A phenylalanine, flanked by glutamines along a helix and offering a flat, nonpolar ring, is the most distinctive residue of the site considered here. It belongs to the target, a T6SS immunity protein Tdi1 domain-containing protein from Acinetobacter.

Target sequence: MAVFWLINPVDYEDILELCLKDTDFTQHDDFYVIARTAFGKLLVTSKETDSNLTIDIINMRIFPSINENRNFSEEDHMSSFLSTILIKGKKESIDAYDQNGKLLFDRCLTNLGELTEDQIYAFEPPAVLGGPQIIENMKKVDLFQYIPFVAQLDKFQVMLDISKEVDRLSIKPKS

Starting binder, a nanobody: QVQLQESGGGLVQPGGSLRLSCAASGTTVRLAALGWYRQAPGKERELVASIAEGGYTIYAESVEGRFTISRDNVKNTLYLQMNSLKPEDTAMYYCRDHRSNSWGQGTQVTVSS

Folding the sequences together gives this model.
């Protein structure tokens, strides 16, 4: 069973718009979703720059990596983004954690079974509605219904762009 | 300014029914993400049910099958139909608009013989 899905970006356009509607990203790049995890984490890349977003549905957070200063090759950019996720991202980077810091994927697979292409594992109720993030509250849900529902409850929080912090501190690639 | 006013609480016997209402102003119920919460003495406030634009609903497991959240877009009012009430349902019930984080004053539901 796959731990993430390469998806057709056209199918995710409306979901992405809902996640970004209250952020500054609607003014920057032509972003599109290229993949999603078993927990609905969206892997987002740009057609115009070497920029990426990771959107965490569980905690309603966006992790940007914005790069306006590089020569752009869409093919190289996508390959680098996916390779970073797959090579550096051990199982933990595409998994999710319960409120006690324990990994969720294997427990969800055991308790709930495999996902179809349109399903994710999600907390019901979600944390934004006061739901505890425990395995007993995990359910299989249709992502095209669940994500729009959650996006109506609050705004996604845009997190610090760690790539800019690394660039400011790193002068050469020895680090 | 969003304002929410609950009504319909009261004293009811186990197995009885009540319908709570939440009259809203400053927000349009059809377009809002709204919820019912409850708080029993000595406990934290907990979700009972939620509804958003498009009609997707979530219920707490303890009330699923017994309670129904709904809305009347003409009266701009949110409802909670509570059936098969149990003593464990005794609490102050609050209406919430999620986007504005506005709460009503609450209405008391007491289930006792």
């Amino acid at each position: 069973m796959a731990v993430f899905w390469l998806i057709n970006p056209v199918d995710y356009e409306d979901i992405l718009e809902l996640c970004l509607k209250d952020t500054d990203f609607t003014q920057h790049d032509d972003f599109y979703v290229i993949a999603r995890t078993a927990f609905g984490k969206l892997l987002v890349t740009s057609k115009e720059t070497d920029s990426n977003l990771t959107i965490d549905i569980i905690n309603m957070r966006i992790f940007p990596s914005i790069n306006e200063n590089r020569n752009f090759s869409e093919e190289d950019h996508m390959s680098s983004f996916l390779s970073t996720i797959l090579i550096k991202g051990k199982k933990e980077s595409i998994d999710a954690y319960d409120q006690n810091g324990k990994l969720l994927f294997d427990r969800c697979l055991t308790n709930l079974g495999e996902l179809t292409e349109d399903q994710i594992y999600a907390f019901e109720p979600p944390a934004v509605l006061g739901g505890p993030q425990i395995i007993e509250n995990m359910k299989k849900v249709d992502l095209f219904q669940y994500i729009p529902f959650v996006a109506q409850l609050d705004k996604f929080q845009v997190m610090l762009d760690i790539s800019k912090e690394v660039d400011r501190l790193s002068i050469k690639p020895k680090s | 300014q969003v304002q929410l006013q609950e009504s319909g609480g009261g004293l009811v016997q186990p197995g009885g029914s009540l319908r709570l209402s939440c009259a809203a102003s400053g927000t349009t119920v059809r377009l809002a993400a709204l919820g019912w919460y409850r708080q029993a003495p000595g406990k934290e406030r907990e979700l009972v049910a939620s509804i958003a634009e498009g009609g997707y609903t979530i219920y707490a497991e303890s009330v699923e099958g017994r309670f129904t959240i709904s809305r009347d877009n003409v009266k701009n009012t949110l409802y909670l139909q509570m059936n098969s009430l149990k003593p464990e349902d005794t609490a102050m019930y609050y209406c919430r608009d999620h986007r504005s984080n506005s709460w009503g004053q609450g209405t008391q539901v007491t289930v006792s013989s």

Numbering runs sequentially along each chain, rather than by an antibody scheme. All structures are computed, and every shift in binding is a structure prediction model's judgment of the interface, not a measurement. Each variant is compared with the parent sequence, the best design up to that point.

## Variant 1: Arg99Thr

Arg99Thr shortens and neutralizes a CDR3 side chain. The starting binder has no reliable placement on the target, so the arginine has no assignable partners. Predicted affinity decreases, and the variant's placement is also uncertain.

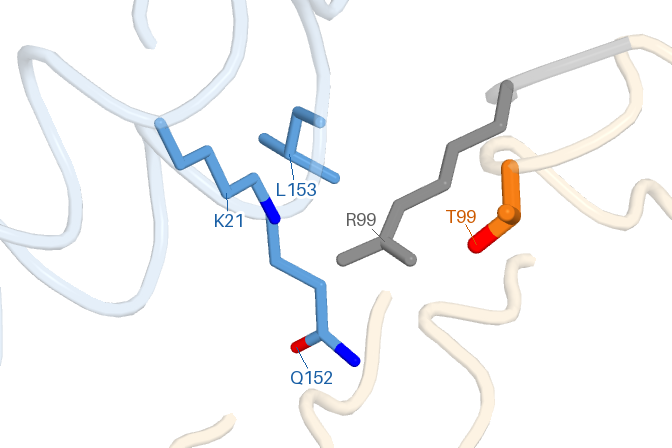
Arg99Thr near target Lys21, Gln152 and Leu153, with the old side chain gray, the new one orange and target residues blue. These views use one predicted model apiece and draw its polar contacts as dashes; the text follows the consensus of the predictions, so the two can differ.

## Variant 2: Tyr56Phe

Tyr56Phe removes the hydroxyl from a CDR2 ring whose contacts are unknown. The variant underperforms in silico. No dependable pose shows what the hydroxyl contributes.

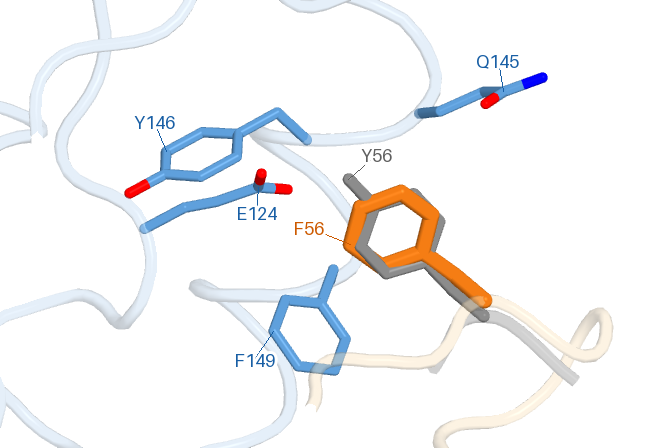
Tyr56Phe with target Glu124, Gln145, Tyr146 and Phe149.

## Variant 3: Arg96Lys

Arg96Lys keeps the positive charge at the base of CDR3, where no partner is established. By the model, this variant is less likely to bind. It remains unplaced, leaving the cause open.

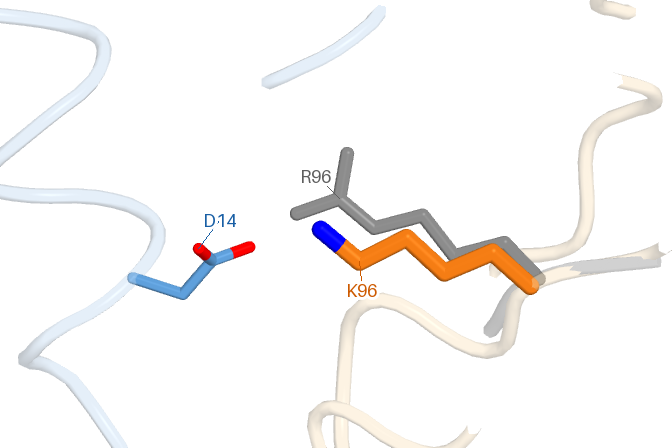
Arg96Lys near target Asp14, with the old binder laid onto the new pose.

## Variant 4: Ile58His

Ile58His puts a polar ring in place of a CDR2 hydrocarbon side chain with undefined contacts. Predicted affinity falls, and no trustworthy interface emerges to explain why.

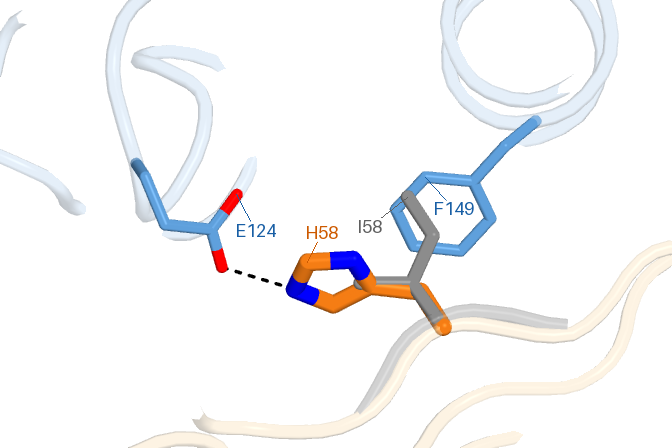
Ile58His near target Glu124 and Phe149, with the old binder superposed on the new pose.

## Variant 5: Glu53Ile

Glu53Ile makes an acidic CDR2 residue, with no known partner, hydrophobic. The variant underperforms in silico and stays unplaced. Removing the charge is apparently not enough.

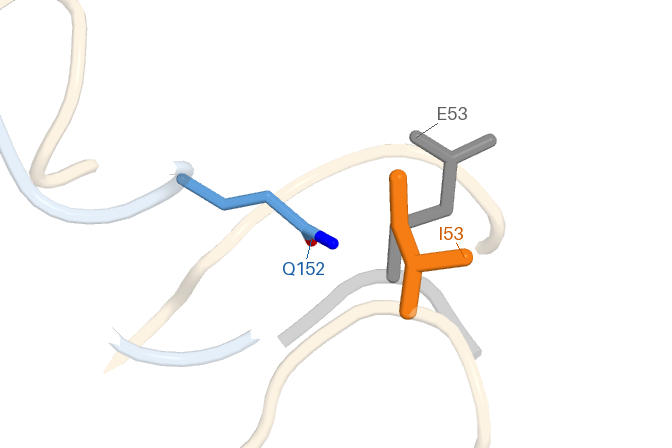
Glu53Ile beside target Gln152.

## Variant 6: Ala33Thr

Ala33Thr adds a branch and a hydroxyl in CDR1, where the alanine's contacts are unresolved. The model rates binding less likely, again without settling on a pose.

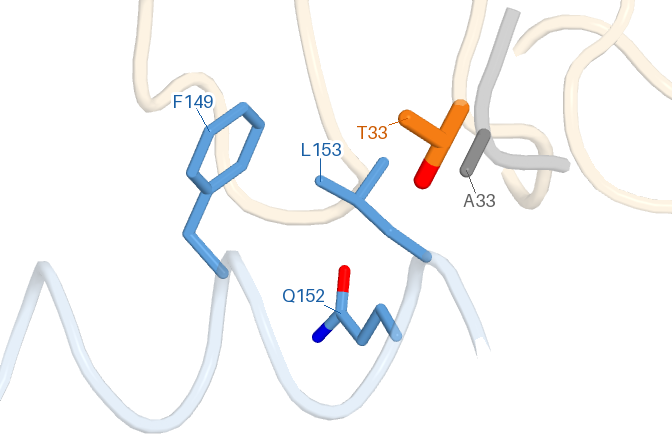
Ala33Thr with target Phe149, Gln152 and Leu153.

## Variant 7: Tyr56Asn

Tyr56Asn trades the CDR2 ring, still without assigned partners, for a small amide. Predicted affinity decreases. The geometry remains doubtful, but neither the ring alone nor polarity alone seems to replace tyrosine.

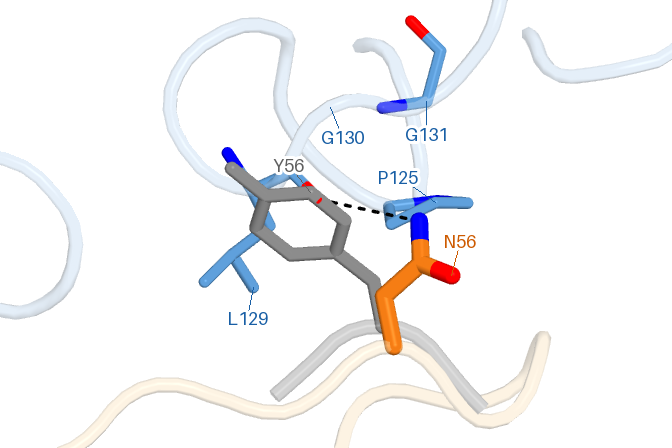
Tyr56Asn near target Pro125, Leu129, Gly130 and Gly131, with the old binder laid onto the new pose.

## Variant 8: Gly54Tyr

Gly54Tyr installs a large aromatic side chain at a CDR2 glycine with no established contacts. In silico, it underperforms the parent sequence. The placement is too uncertain to suggest a cause.

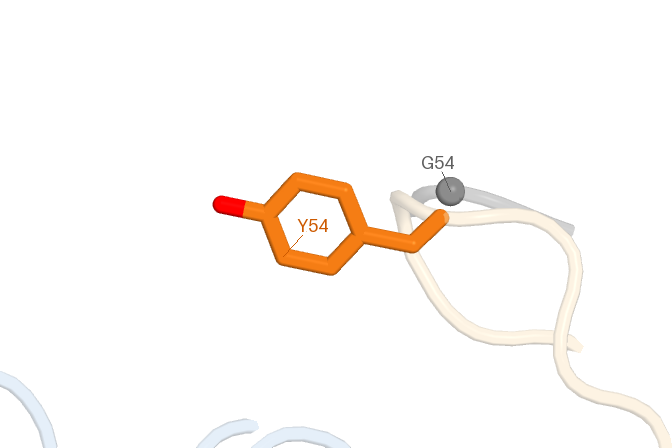
Gly54Tyr, with no target residue close enough to draw.

## Variant 9: Ala33Gly

Ala33Gly removes a CDR1 methyl group whose partners are unknown. The variant is less likely to bind, by the model, and remains unplaced. Alanine thus fares better than both a larger and a smaller residue.

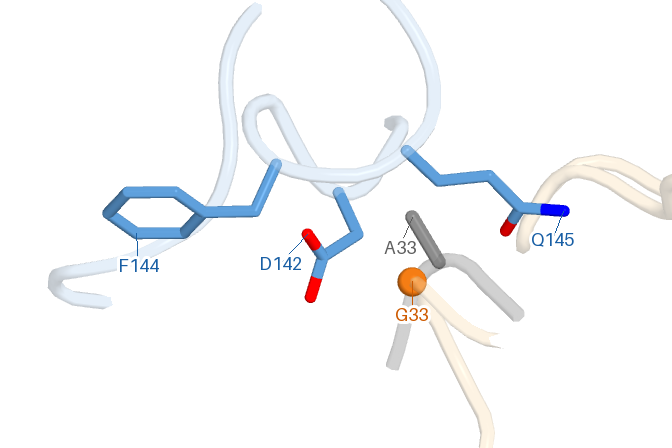
Ala33Gly near target Asp142, Phe144 and Gln145, with the old binder superposed on the new pose.

## Variant 10: Ile58Ala

Ile58Ala cuts the CDR2 isoleucine, its contacts still undefined, back to a methyl group. Predicted affinity drops. Lost nonpolar surface may matter, though no reliable pose confirms it.

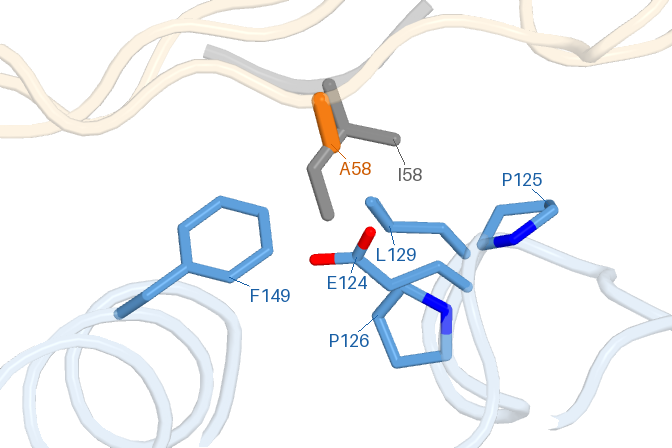
Ile58Ala with target Glu124, Pro125, Pro126, Leu129 and Phe149.

## Variant 11: Glu53Asn

Glu53Asn replaces the CDR2 glutamate, which has no assigned partner, with a shorter, neutral amide. Predicted affinity increases, and this variant becomes the parent sequence.

The binder now takes a defined position, with the backbone of Asn53 hydrogen-bonded to target Gln152. A backbone bond does not itself explain the side-chain preference. Since isoleucine underperformed, a compact polar residue may suit this spot or the loop's shape.

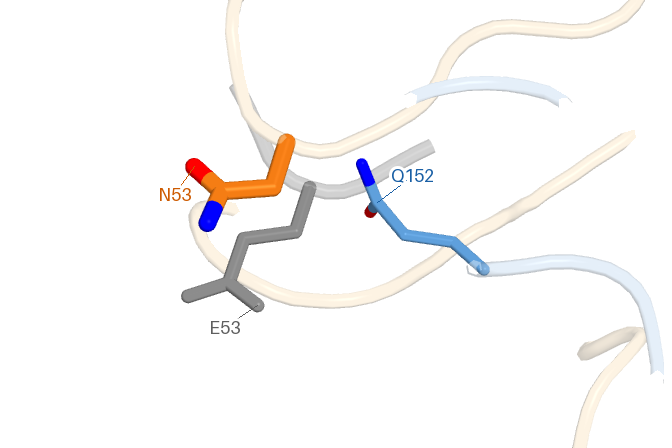
Glu53Asn beside target Gln152.

## Variant 12: Arg99Ser

Arg99Ser shortens a CDR3 arginine that, in the parent sequence, forms a salt bridge with target Asp22 and lies near the like charge of Lys21. The variant underperforms in silico.

The model can no longer place the binder reliably. The salt bridge probably outweighs any repulsion from Lys21, and neither serine nor the threonine tried earlier has the reach or charge to replace it.

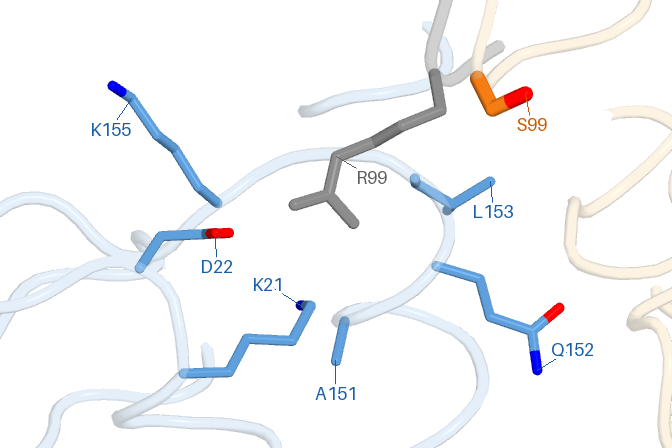
Arg99Ser with target Lys21, Asp22, Gln152, Leu153 and Lys155.

## Variant 13: Ile58Val

Ile58Val removes one carbon from a CDR2 side chain that rests against target Glu124, Pro125, Pro126 and Phe149. Predicted affinity increases sharply, and the change joins Glu53Asn in the parent sequence.

Valine gives up Pro126 but keeps the other partners, while binder Tyr56 gains packing against target Glu124. The smaller branch may let CDR2 seat more snugly. Alanine and histidine underperformed in the starting background, which suggests a need for modest nonpolar bulk.

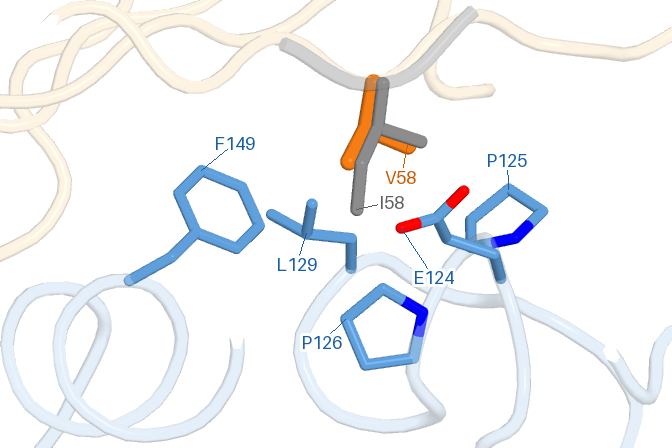
Ile58Val with target Glu124, Pro125, Pro126, Leu129 and Phe149.

## Variant 14: Tyr56Met

Tyr56Met substitutes a flexible thioether for the CDR2 tyrosine, which hydrogen-bonds to target Glu124 and lies against Glu124, Gln145, Tyr146 and Phe149. By the model, the variant is far less likely to bind.

The defined pose is lost. Tyrosine probably serves two purposes, its ring fitting among the target's aromatics and its hydroxyl reaching the acid. Phenylalanine, asparagine and methionine each lack at least one of these features.

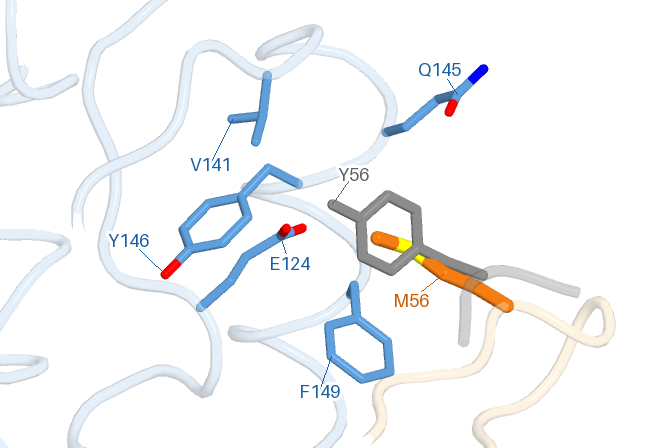
Tyr56Met with target Glu124, Val141, Gln145, Tyr146 and Phe149.

## Variant 15: Gly54His

Gly54His adds an imidazole at a CDR2 position that makes no consistent contact with the target. The variant outperforms the parent sequence in silico, and the change is carried forward.

His54 nestles against target Gln145, Pro148 and Phe149, and hydrogen-bonds to Gln152 and the backbone of Gln145. Binder Asn53 also gains packing and another hydrogen bond with Gln152. A small ring with two polar nitrogens seems well matched to this partly polar helix face. Tyrosine may have been too large, although it was tried before the binder had a defined pose.

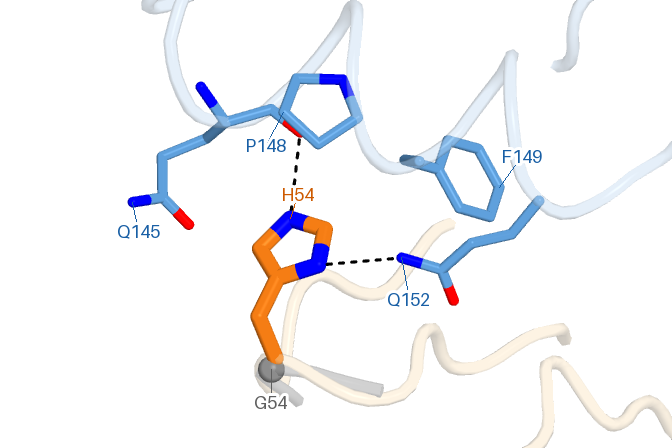
Gly54His with target Gln145, Pro148, Phe149 and Gln152.

## Variant 16: Asn53Tyr

Asn53Tyr enlarges a CDR2 residue that leans on target Gln152 and hydrogen-bonds to it through both backbone and side chain. Predicted affinity decreases.

Tyrosine keeps the backbone bond and the packing but loses the side-chain bond, and binder Ser50 loses contact with target Phe149. The bulky ring may displace the loop. Together with the glutamate and isoleucine results, this points to a small, neutral amide.

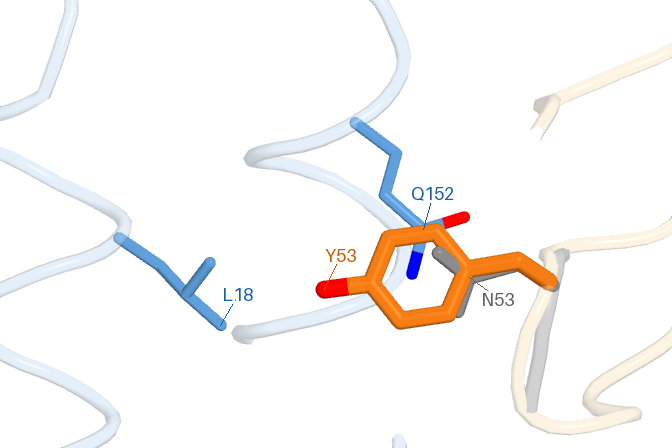
Asn53Tyr with target Leu18 and Gln152.

## Variant 17: Tyr59Gly

Tyr59Gly deletes a CDR2 side chain at a position that only grazes target Pro125. Predicted affinity is essentially unchanged, and the parent sequence is retained.

Glycine makes no lasting contact. Binder Ala33 gains packing against target Phe149 and a backbone hydrogen bond to Gln152, while binder Glu64 loses its salt bridge with target Lys139. These shifts may offset one another, and Tyr59 appears to contribute little directly.

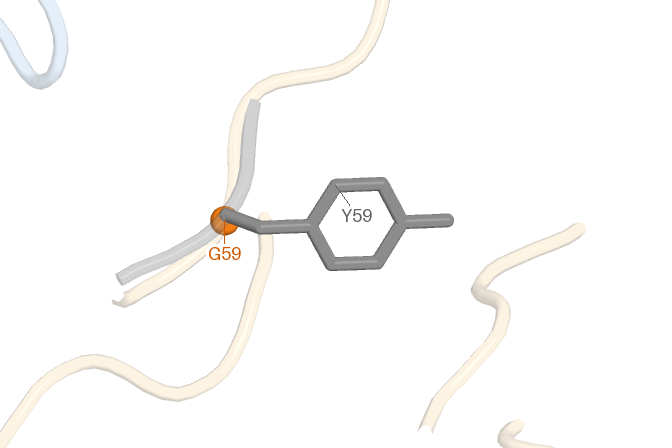
Tyr59Gly, with no target residue near enough to draw.

## The resulting design

The best design overall is Glu53Asn/Gly54His/Ile58Val. Its predicted affinity is far above that of the starting binder, and its interface is modelled with confidence.

Final sequence: QVQLQESGGGLVQPGGSLRLSCAASGTTVRLAALGWYRQAPGKERELVASIANHGYTVYAESVEGRFTISRDNVKNTLYLQMNSLKPEDTAMYYCRDHRSNSWGQGTQVTVSS

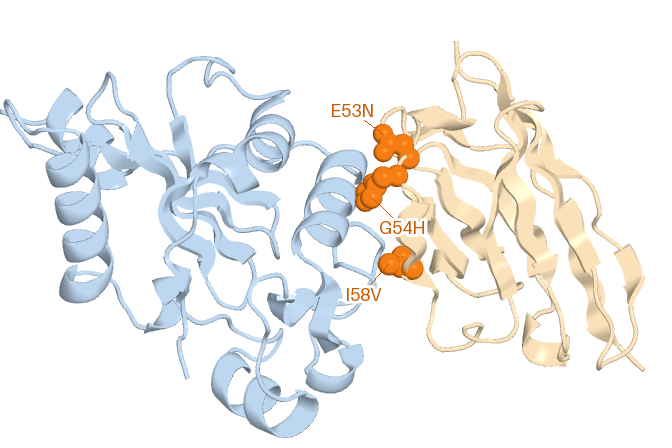
The whole final complex, with the target pale blue, the binder pale orange and side chains that differ from the start as orange spheres.

## What this target asks of a binder

The predictions favor a CDR2 that surrounds target Phe149 while satisfying the polar groups nearby. Binder Ser50, Ala52, His54, Tyr56 and Val58 all touch that ring. Position 56 does best with tyrosine, which also hydrogen-bonds to target Glu124, and position 58 with a compact, branched hydrocarbon. A small amide at 53 and an imidazole at 54 supply hydrogen bonds to target Gln152, with the imidazole also reaching the Gln145 backbone.

Beyond CDR2, the model prefers alanine at 33, against target Gln152, and arginine at 99, paired with target Asp22. Binder Leu47 meets target Pro125 and Leu129, His98 meets Leu129 and Leu153, and Glu64 pairs with Lys139, although none of these three binder positions was varied.

The predictions argue against acidic, hydrophobic or bulky residues at 53, losing either the ring or the hydroxyl at 56, departing from valine's size at 58, and placing short neutral side chains at 99.